# Shaping a nanobody against 6-carboxy-5,6,7,8-tetrahydropterin synthase

The nanobody covers a patch of 6-carboxy-5,6,7,8-tetrahydropterin synthase made of strands, nearby loops and the edge of a helix. This surface is rich in histidine and mixes acidic side chains with nonpolar ones. The structures here are modeled, so read every effect on binding as a prediction, not a measurement.

Target sequence: MYELEKIFHFEAAHSLKHHDGKCQNIHGHSYVLHVVIRSKDLQTSGPKVNMIMDFQDVNNIVKPMIQKYLDHHFLNETLQSDSTTVEFVCKWIFDYLDPLIAGLYAITLYETASAKATYIRH

Starting nanobody: QVQLQESGGGLVQPGGSLRLSCAASGFTSDTLFMSWVRQAPGEGREWVSSIFASSPRAYYADSVKGRFTIARDNVKNTLYLLMDSLKSDDTAVYYCARQSRRTGEISWGQGTQVTVSS

Folding the sequences together gives this model.
Amino acid sequence: MYELEKIFHFEAAHSLKHHDGKCQNIHGHSYVLHVVIRSKDLQTSGPKVNMIMDFQDVNNIVKPMIQKYLDHHFLNETLQSDSTTVEFVCKWIFDYLDPLIAGLYAITLYETASAKATYIRH
Amino acid sequence: QVQLQESGGGLVQPGGSLRLSCAASGFTSDTLFMSWVRQAPGEGREWVSSIFASSPRAYYADSVKGRFTIARDNVKNTLYLLMDSLKSDDTAVYYCARQSRRTGEISWGQGTQVTVSS
Repeated sequence: MYELEKIFHFEAAHSLKHHDGKCQNIHGHSYVLHVVIRSKDLQTSGPKVNMIMDFQDVNNIVKPMIQKYLDHHFLNETLQSDSTTVEFVCKWIFDYLDPLIAGLYAITLYETASAKATYIRH
Repeated sequence: QVQLQESGGGLVQPGGSLRLSCAASGFTSDTLFMSWVRQAPGEGREWVSSIFASSPRAYYADSVKGRFTIARDNVKNTLYLLMDSLKSDDTAVYYCARQSRRTGEISWGQGTQVTVSS
């Protein structure tokens, strides 16, 4: 079993409108995104032999999603939720990428250096 | 550390316009995000508009879309709220808020009163 991991960064704003504290107001975070892919097999021929997936192909799928929905966006609007917790955003990213990346295993999203959520394939 | 000073509030008739300013001083290079938030008498705070420090992308509450414009002048370290087509429902104290990129801490100004009455 092989595992491939690619790390991305973005800044975004959100609010937790149902929260009973300061998170009711719009605020931002510098997020760190880990995309984890697993496969039993490597490619056997062609220009990508011995790869699960070329990192450039991972970039070409993930970066447009980040640019369109996440980076410098107000997540409540782009993700259509009044409660854009790190867990919710993490699962949203997994669900978006799942049909696009074969072998997508897990998404980890750091909201701060010390706080993260992970969504793992069953 | 970072100090925020709002100005430009006042009394205006319905349909009128105002420009609010928020001058930022101190350590401003660590800014992630800036916002306008308002509070009407007897009500909670209501988010109005926000802009990122590193992007021209701006966002607005539904109640002000098409009437208000947020803008930032990086040379003057000043945030603006251009308010057009003012309504009595826009009467509130308007606060400027700035969020630190490093700590996530939010700094607030003292607020400026906007009163819309006929």

Numbering runs sequentially along each chain and follows no antibody scheme. The target's strands present E11 to A13 and H27 to S30, its loops present N25, I26 and D71 to F74, and the helix presents E77. Every change is made in the binder, and each mutant is compared with the reference, the best design so far.

## 1. L to I at position 32

The binder's L32, in CDR1, rests against target E11, G28 and H29. With isoleucine, predicted binding is about the same, and the reference stands. I32 keeps E11 and H29 and trades G28 for S30, suggesting that a nonpolar side chain of equal size can serve despite different branching.

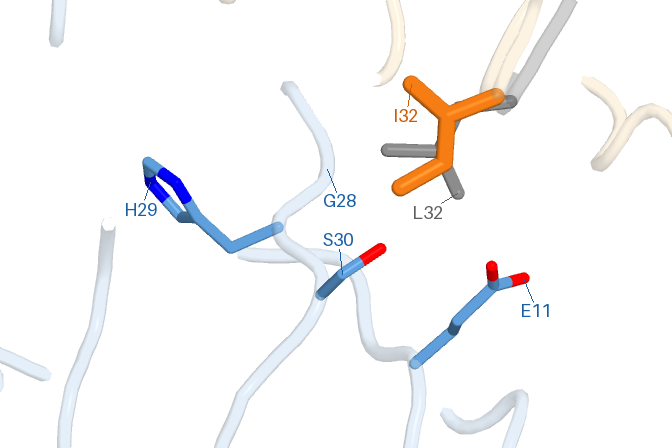
L to I at position 32, with the old side chain gray, the new one orange, and target E11, G28, H29 and S30 blue. Throughout, dashed lines are the polar contacts of just the one model drawn; the text goes by what most predictions agree on, which may be fewer bonds.

## 2. F to L at position 33

F33, also in CDR1, touches target A13, I26 and H27. The mutant is predicted to bind more tightly and becomes the reference. L33 retains A13 and H27 but gives up I26. The contacts alone do not explain the gain; perhaps leucine fits this space more easily than a rigid ring.

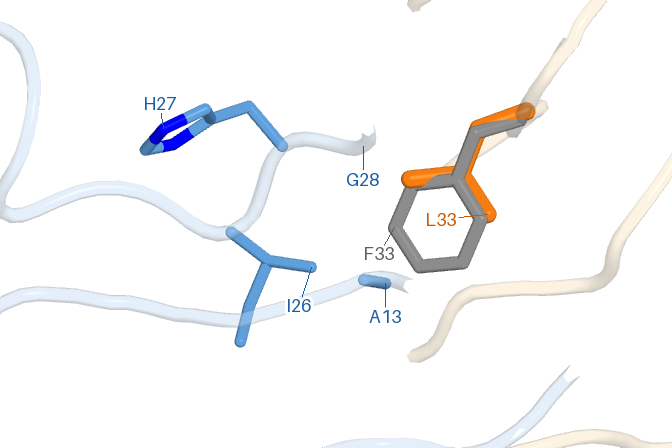
F to L at position 33, beside target A13, I26, H27 and G28.

## 3. Q to E at position 99

In CDR3, Q99 lies against target H27 and G28 and hydrogen-bonds to the G28 backbone. The change is expected to reduce affinity and is set aside. E99 makes the same contacts, and binder L33 even gains target I26. The cost may come from placing a charge where a neutral amide sat, since a carboxylate is harder to strip of water.

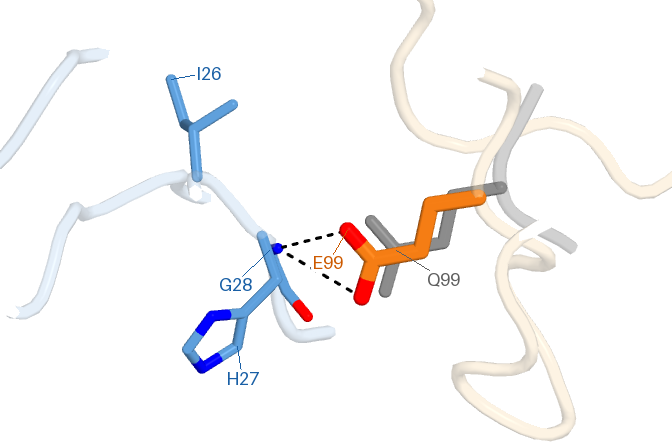
Q to E at position 99, near target I26, H27 and G28.

## 4. R to S at position 101

R101 of CDR3 forms a salt bridge with target E11. Predicted binding is weaker with serine, so arginine stays. S101 only grazes target S30. Short and neutral, it cannot replace the charge pair, which probably accounts for the loss.

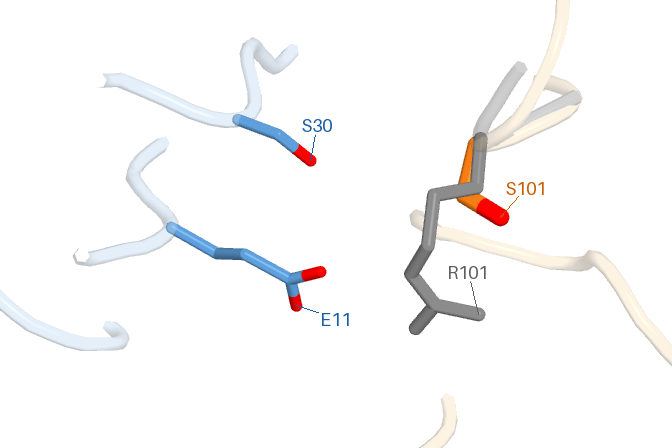
R to S at position 101, with target E11 and S30.

## 5. L to T at position 32

L32 spans target E11, G28 and H29. The threonine mutant is predicted to bind more weakly and is dropped. T32 reaches E11 and G28 but misses H29. Unlike isoleucine, it seems too short to cover this stretch, and its hydroxyl offers no evident compensation.

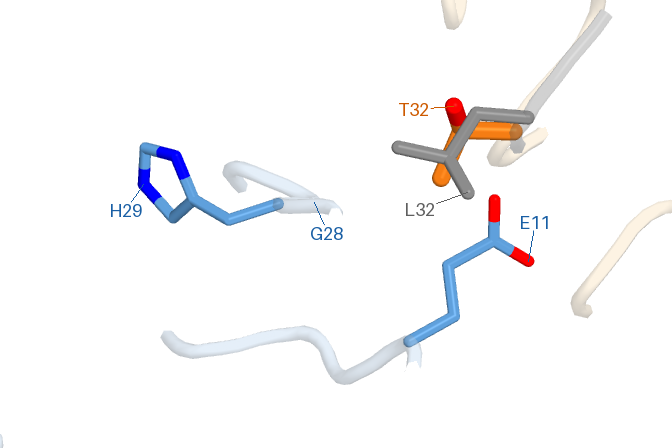
L to T at position 32, against target E11, G28 and H29.

## 6. L to F at position 33, S to D at position 54, S to G at position 100

L33 touches target A13 and H27, S54 in CDR2 hydrogen-bonds to target E11 and H72, and S100 has no lasting contact. Predicted binding is much weaker, and none of the changes is kept.

F33 regains target I26, while G100 makes no stable contact. D54 still bonds to H72 but brings its negative charge close to E11. Repulsion is a plausible cause, although the mutant also undoes the favorable leucine, and glycine may loosen CDR3.

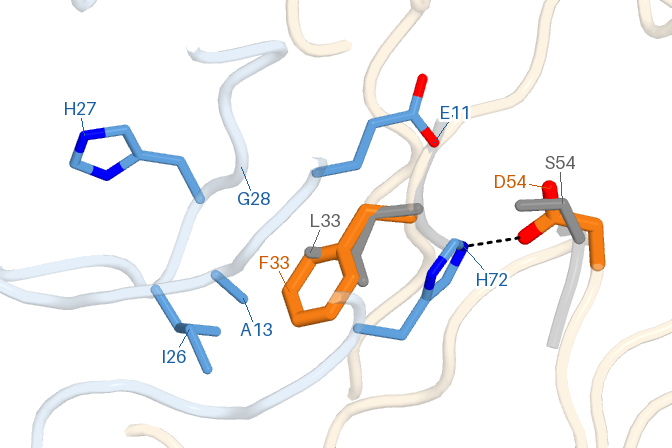
L to F at position 33 and S to D at position 54, among target E11, A13, I26, H27 and H72.

## 7. S to V at position 50

S50, in CDR2, makes only glancing contact with target I26. Valine is expected to enhance affinity and joins L33 in the reference. V50 sits against I26, and the binder's framework W47 gains target F74. Better nonpolar packing appears to outweigh the loss of hydrogen bonds from binder Y59 to the backbones of target H72 and F74.

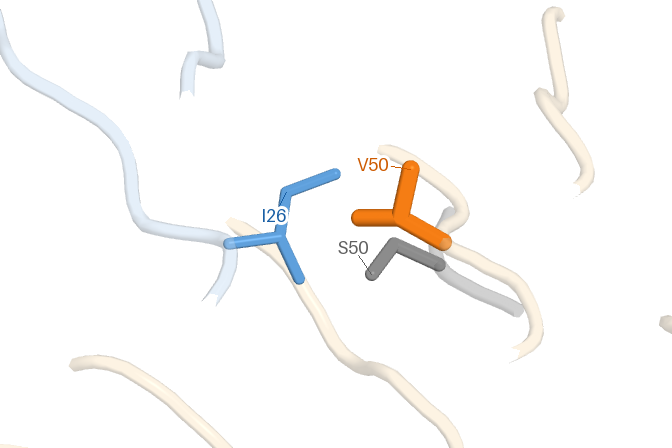
S to V at position 50, next to target I26.

## 8. Y to E at position 59

Y59 of CDR2 hydrogen-bonds to target H73 and lies along H73, F74 and E77. Predicted binding is essentially unchanged, so the reference keeps tyrosine.

E59 touches only F74. Binder W47 loses F74, R57 loses its bond to the target D71 backbone, and K65 loses its salt bridge with target E77. Meanwhile binder V50 and F52 both gain F74, which may offset those losses.

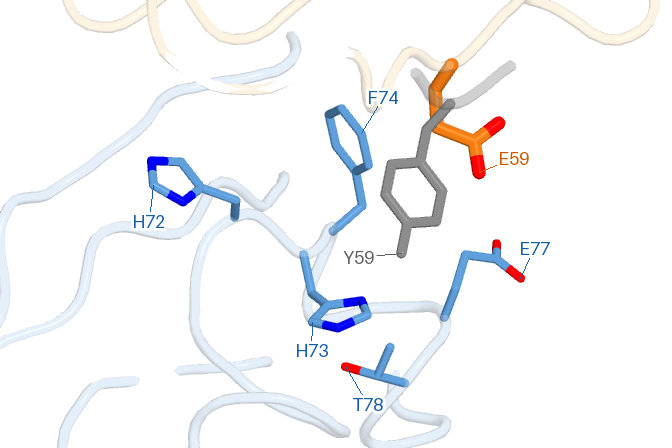
Y to E at position 59, near target H72, H73, F74 and E77.

## 9. S to N at position 54, R to H at position 57, R to N at position 101

S54 hydrogen-bonds to target H72, and R101 pairs with target E11. R57, in CDR2, bonds to the backbones of target D71 and H72 and leans on H73. Together the changes are expected to reduce affinity, and the reference holds.

N54 just brushes H72, H57 keeps H72 and H73 but loses D71, and N101 only skims E11 and S30. Binder Q99 also loses target H27. The missing salt bridge probably contributes, as in mutant 4, but its share cannot be separated.

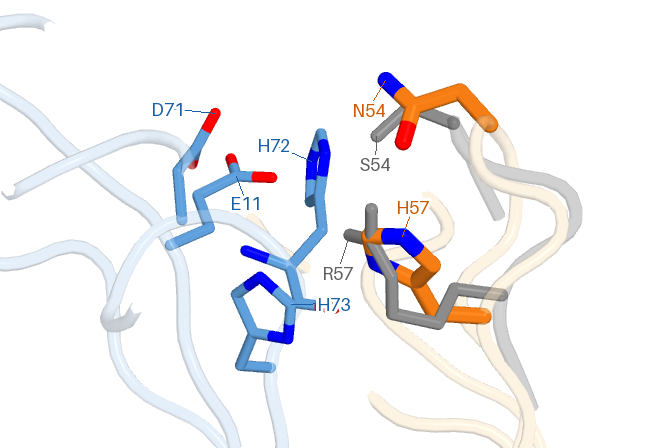
R to H at position 57 and S to N at position 54, with target E11, D71, H72 and H73.

## 10. L to F at position 33, S to T at position 35, S to R at position 55

In this reference L33 contacts target H27, S35 in CDR1 grazes I26, and S55 in CDR2 rests on H72. The mutant is predicted to bind more weakly and is discarded. Yet F33 adds A13, T35 settles against I26, and R55 keeps H72. These contacts do not explain the loss, though mutant 2 makes phenylalanine a suspect.

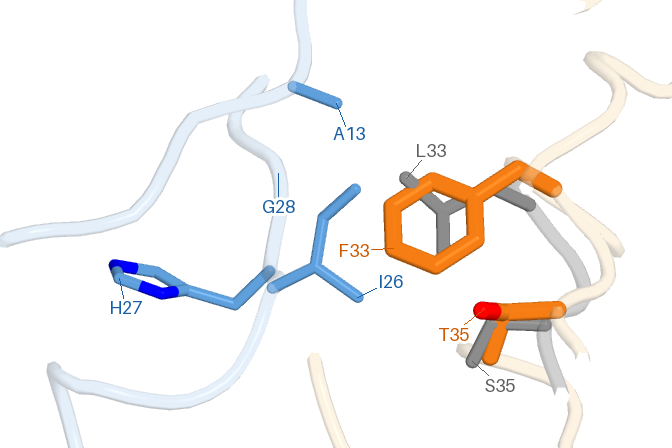
L to F at position 33 and S to T at position 35, beside target A13, I26, H27 and G28.

## 11. V to S at position 50, S to D at position 54, Q to T at position 99

V50 covers target I26, S54 bonds to H72, and Q99 contacts H27 and G28, bonding to the latter's backbone. Predicted binding is far weaker, leaving the reference in place.

S50 and T99 scarcely reach I26 and G28, respectively, and D54 again sits near target E11 while holding H72. Binder Y59 recovers its backbone bonds to target H72 and F74, apparently too little to offset lost packing and likely repulsion.

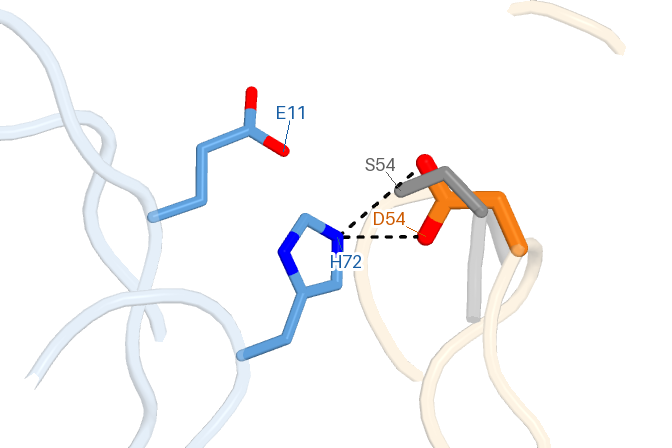
S to D at position 54, with target E11 and H72.

## 12. L to V at position 32

L32 lies across target E11, G28 and H29. Valine is expected to reduce affinity and is not adopted. V32 retains only E11, although binder L33 picks up G28. Valine is nonpolar yet fares like threonine, which points to reach as the shared problem.

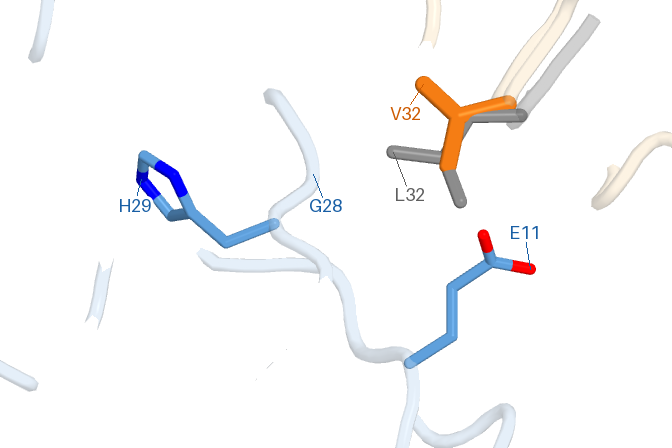
L to V at position 32, near target E11, G28 and H29.

## 13. Y to W at position 59, Q to E at position 99, R to G at position 102

Y59 contacts target H73, F74 and E77, Q99 contacts H27 and G28, and R102 in CDR3 has no persistent partner. Predicted binding is stronger, and all three changes enter the reference.

W59 bridges target I26 and F74, while E99 keeps H27 and the G28 backbone bond. Binder V50 and F52 gain F74, and W47 trades F74 for target N25. Binder R57 loses its bond to target D71, and K65 its salt bridge with E77.

A better nonpolar cluster around I26 and F74 may explain the gain, but no single change can take the credit. E99 alone was unfavorable in an earlier reference, so it may simply be carried along.

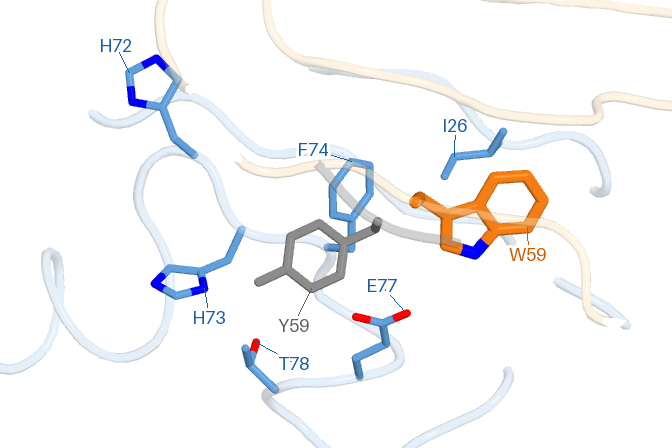
Y to W at position 59, among target I26, H72, H73, F74 and E77.

## 14. F to M at position 52

F52, in CDR2, nestles among target A12, A13, H72, H73 and F74. The mutant is predicted to bind much more weakly, so phenylalanine remains.

M52 touches only E11 and H72. Binder L33 loses A13, and V50 and R57 lose F74, although W59 gains H73. The broad ring probably ties the target's strand and loop into one contact surface in a way that flexible methionine cannot.

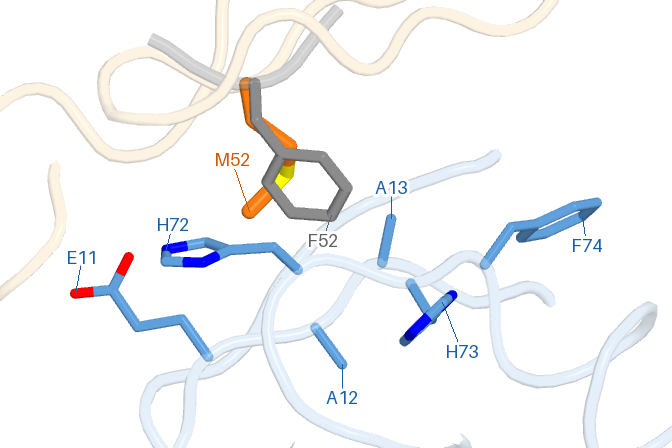
F to M at position 52, with target E11 to A13 and H72 to F74.

## 15. L to N at position 32, F to I at position 52, S to N at position 55

L32 meets target E11, G28 and H29, F52 spans A12, A13 and H72 to F74, and S55 touches H72. The combination is expected to reduce affinity sharply and is rejected. The model cannot place this mutant reliably, so its contacts are unknown. Earlier single changes suggest that losing both the leucine and the ring is costly.

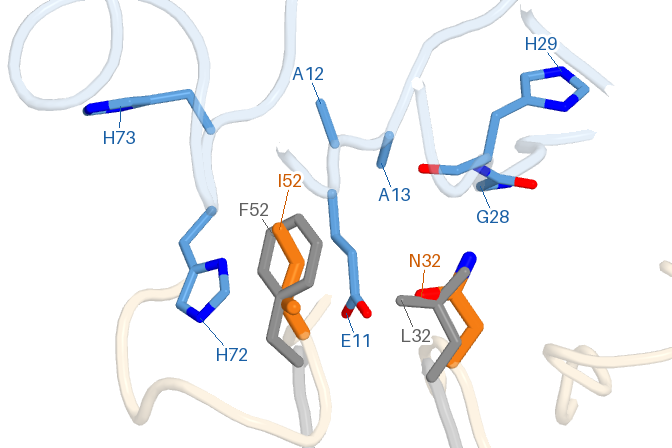
F to I at position 52 and L to N at position 32, with target E11 to A13, G28, H29, H72 and H73.

## 16. L to I at position 32

In the current reference, L32 still contacts target E11, G28 and H29. Predicted affinity holds about level, and leucine is retained. I32 reaches the same residues, supporting the idea that size matters more here than branching.

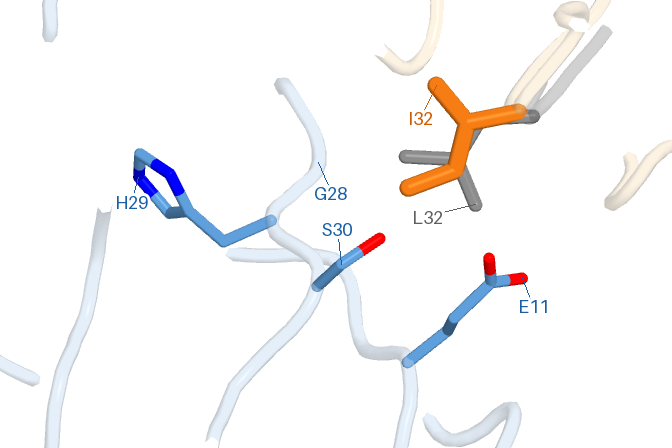
L to I at position 32, against target E11, G28 and H29.

## 17. L to H at position 33, A to D at position 58, E to T at position 99

L33 touches target A13 and H27, A58 in CDR2 brushes F74, and E99 contacts H27 and the G28 backbone. Predicted binding is far weaker, and the reference is unchanged. No dependable bound arrangement emerges. Polar groups beside nonpolar A13 and F74 could be to blame, as could the shorter residue at 99, but this is conjecture.

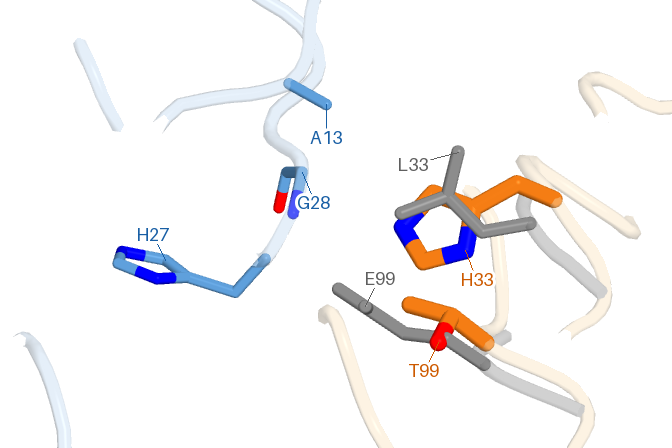
L to H at position 33 and E to T at position 99, with target A13, H27 and G28.

## 18. L to V at position 32

L32 sits over target E11, G28 and H29, now in a binder carrying W59, E99 and G102. This mutant is predicted to bind more weakly, so L32 stays. V32 again holds only E11, while binder W47 loses target I26 and R101 loses its packing against E11. Short reach seems to matter in both backgrounds.

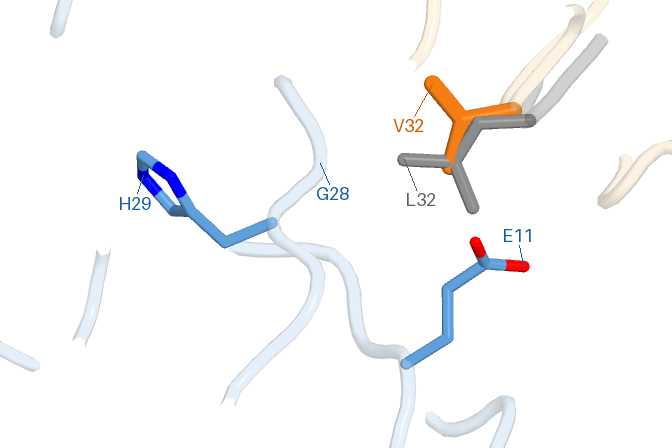
L to V at position 32, beside target E11, G28 and H29.

## 19. L to V at position 32, L to F at position 33, W to Y at position 59

L32 contacts target E11, G28 and H29, L33 contacts A13 and H27, and W59 links I26 and F74. These changes are expected to reduce affinity greatly, and none is carried forward. The mutant's placement is too uncertain to read contacts from. V32 and F33 each compare poorly with leucine on their own, so their costs may add; the part played by Y59 is unresolved.

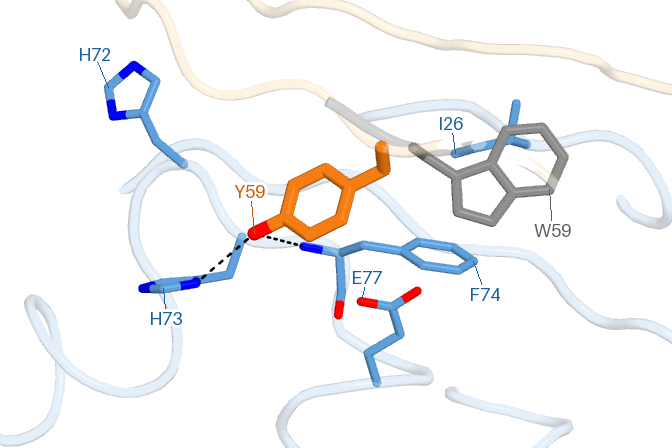
W to Y at position 59, with target I26, H72, H73, F74 and E77.

## The resulting design and what the target wants

The best design is mutant 13, predicted to bind far more tightly than the start, with a confidently modeled interface. It carries F to L at position 33, S to V at position 50, Y to W at position 59, Q to E at position 99 and R to G at position 102.

Final sequence: QVQLQESGGGLVQPGGSLRLSCAASGFTSDTLLMSWVRQAPGEGREWVSVIFASSPRAWYADSVKGRFTIARDNVKNTLYLLMDSLKSDDTAVYYCARESRGTGEISWGQGTQVTVSS

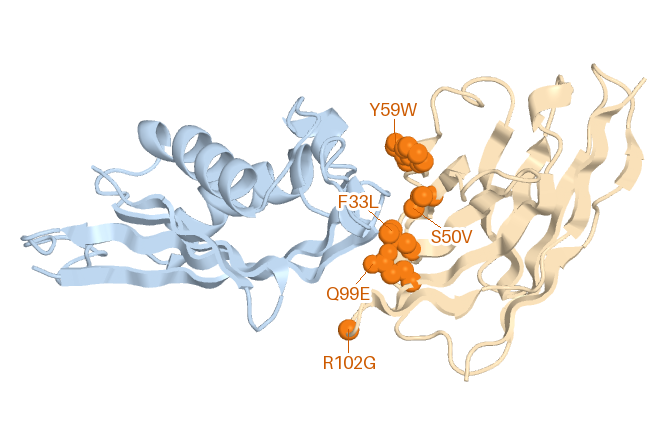
The whole final complex, with the target pale blue, the binder pale orange, and side chains that differ from the start as orange spheres.

The predictions favor a nonpolar center, with the binder's aromatic F52 between the target's strand and loop, and V50 against target I26 and F74. W59 extends that cluster, although its benefit is never isolated and glutamate can stand in for tyrosine there. In CDR1, they favor leucine over phenylalanine at 33, and leucine or isoleucine at 32, long enough to reach target H29.

Around this center, they favor R101 paired with target E11. The best design also keeps a small, neutral S54 bonded to target H72, R57 along the same loop, and a side chain at 99 that reaches the target G28 backbone, where glutamine beats glutamate in the only direct comparison.

The predictions argue against shortening position 32, removing the ring at 52 or breaking the salt bridge at 101. Less directly, they warn against an acid at 54, next to target E11. Extra contacts alone do not guarantee stronger predicted binding.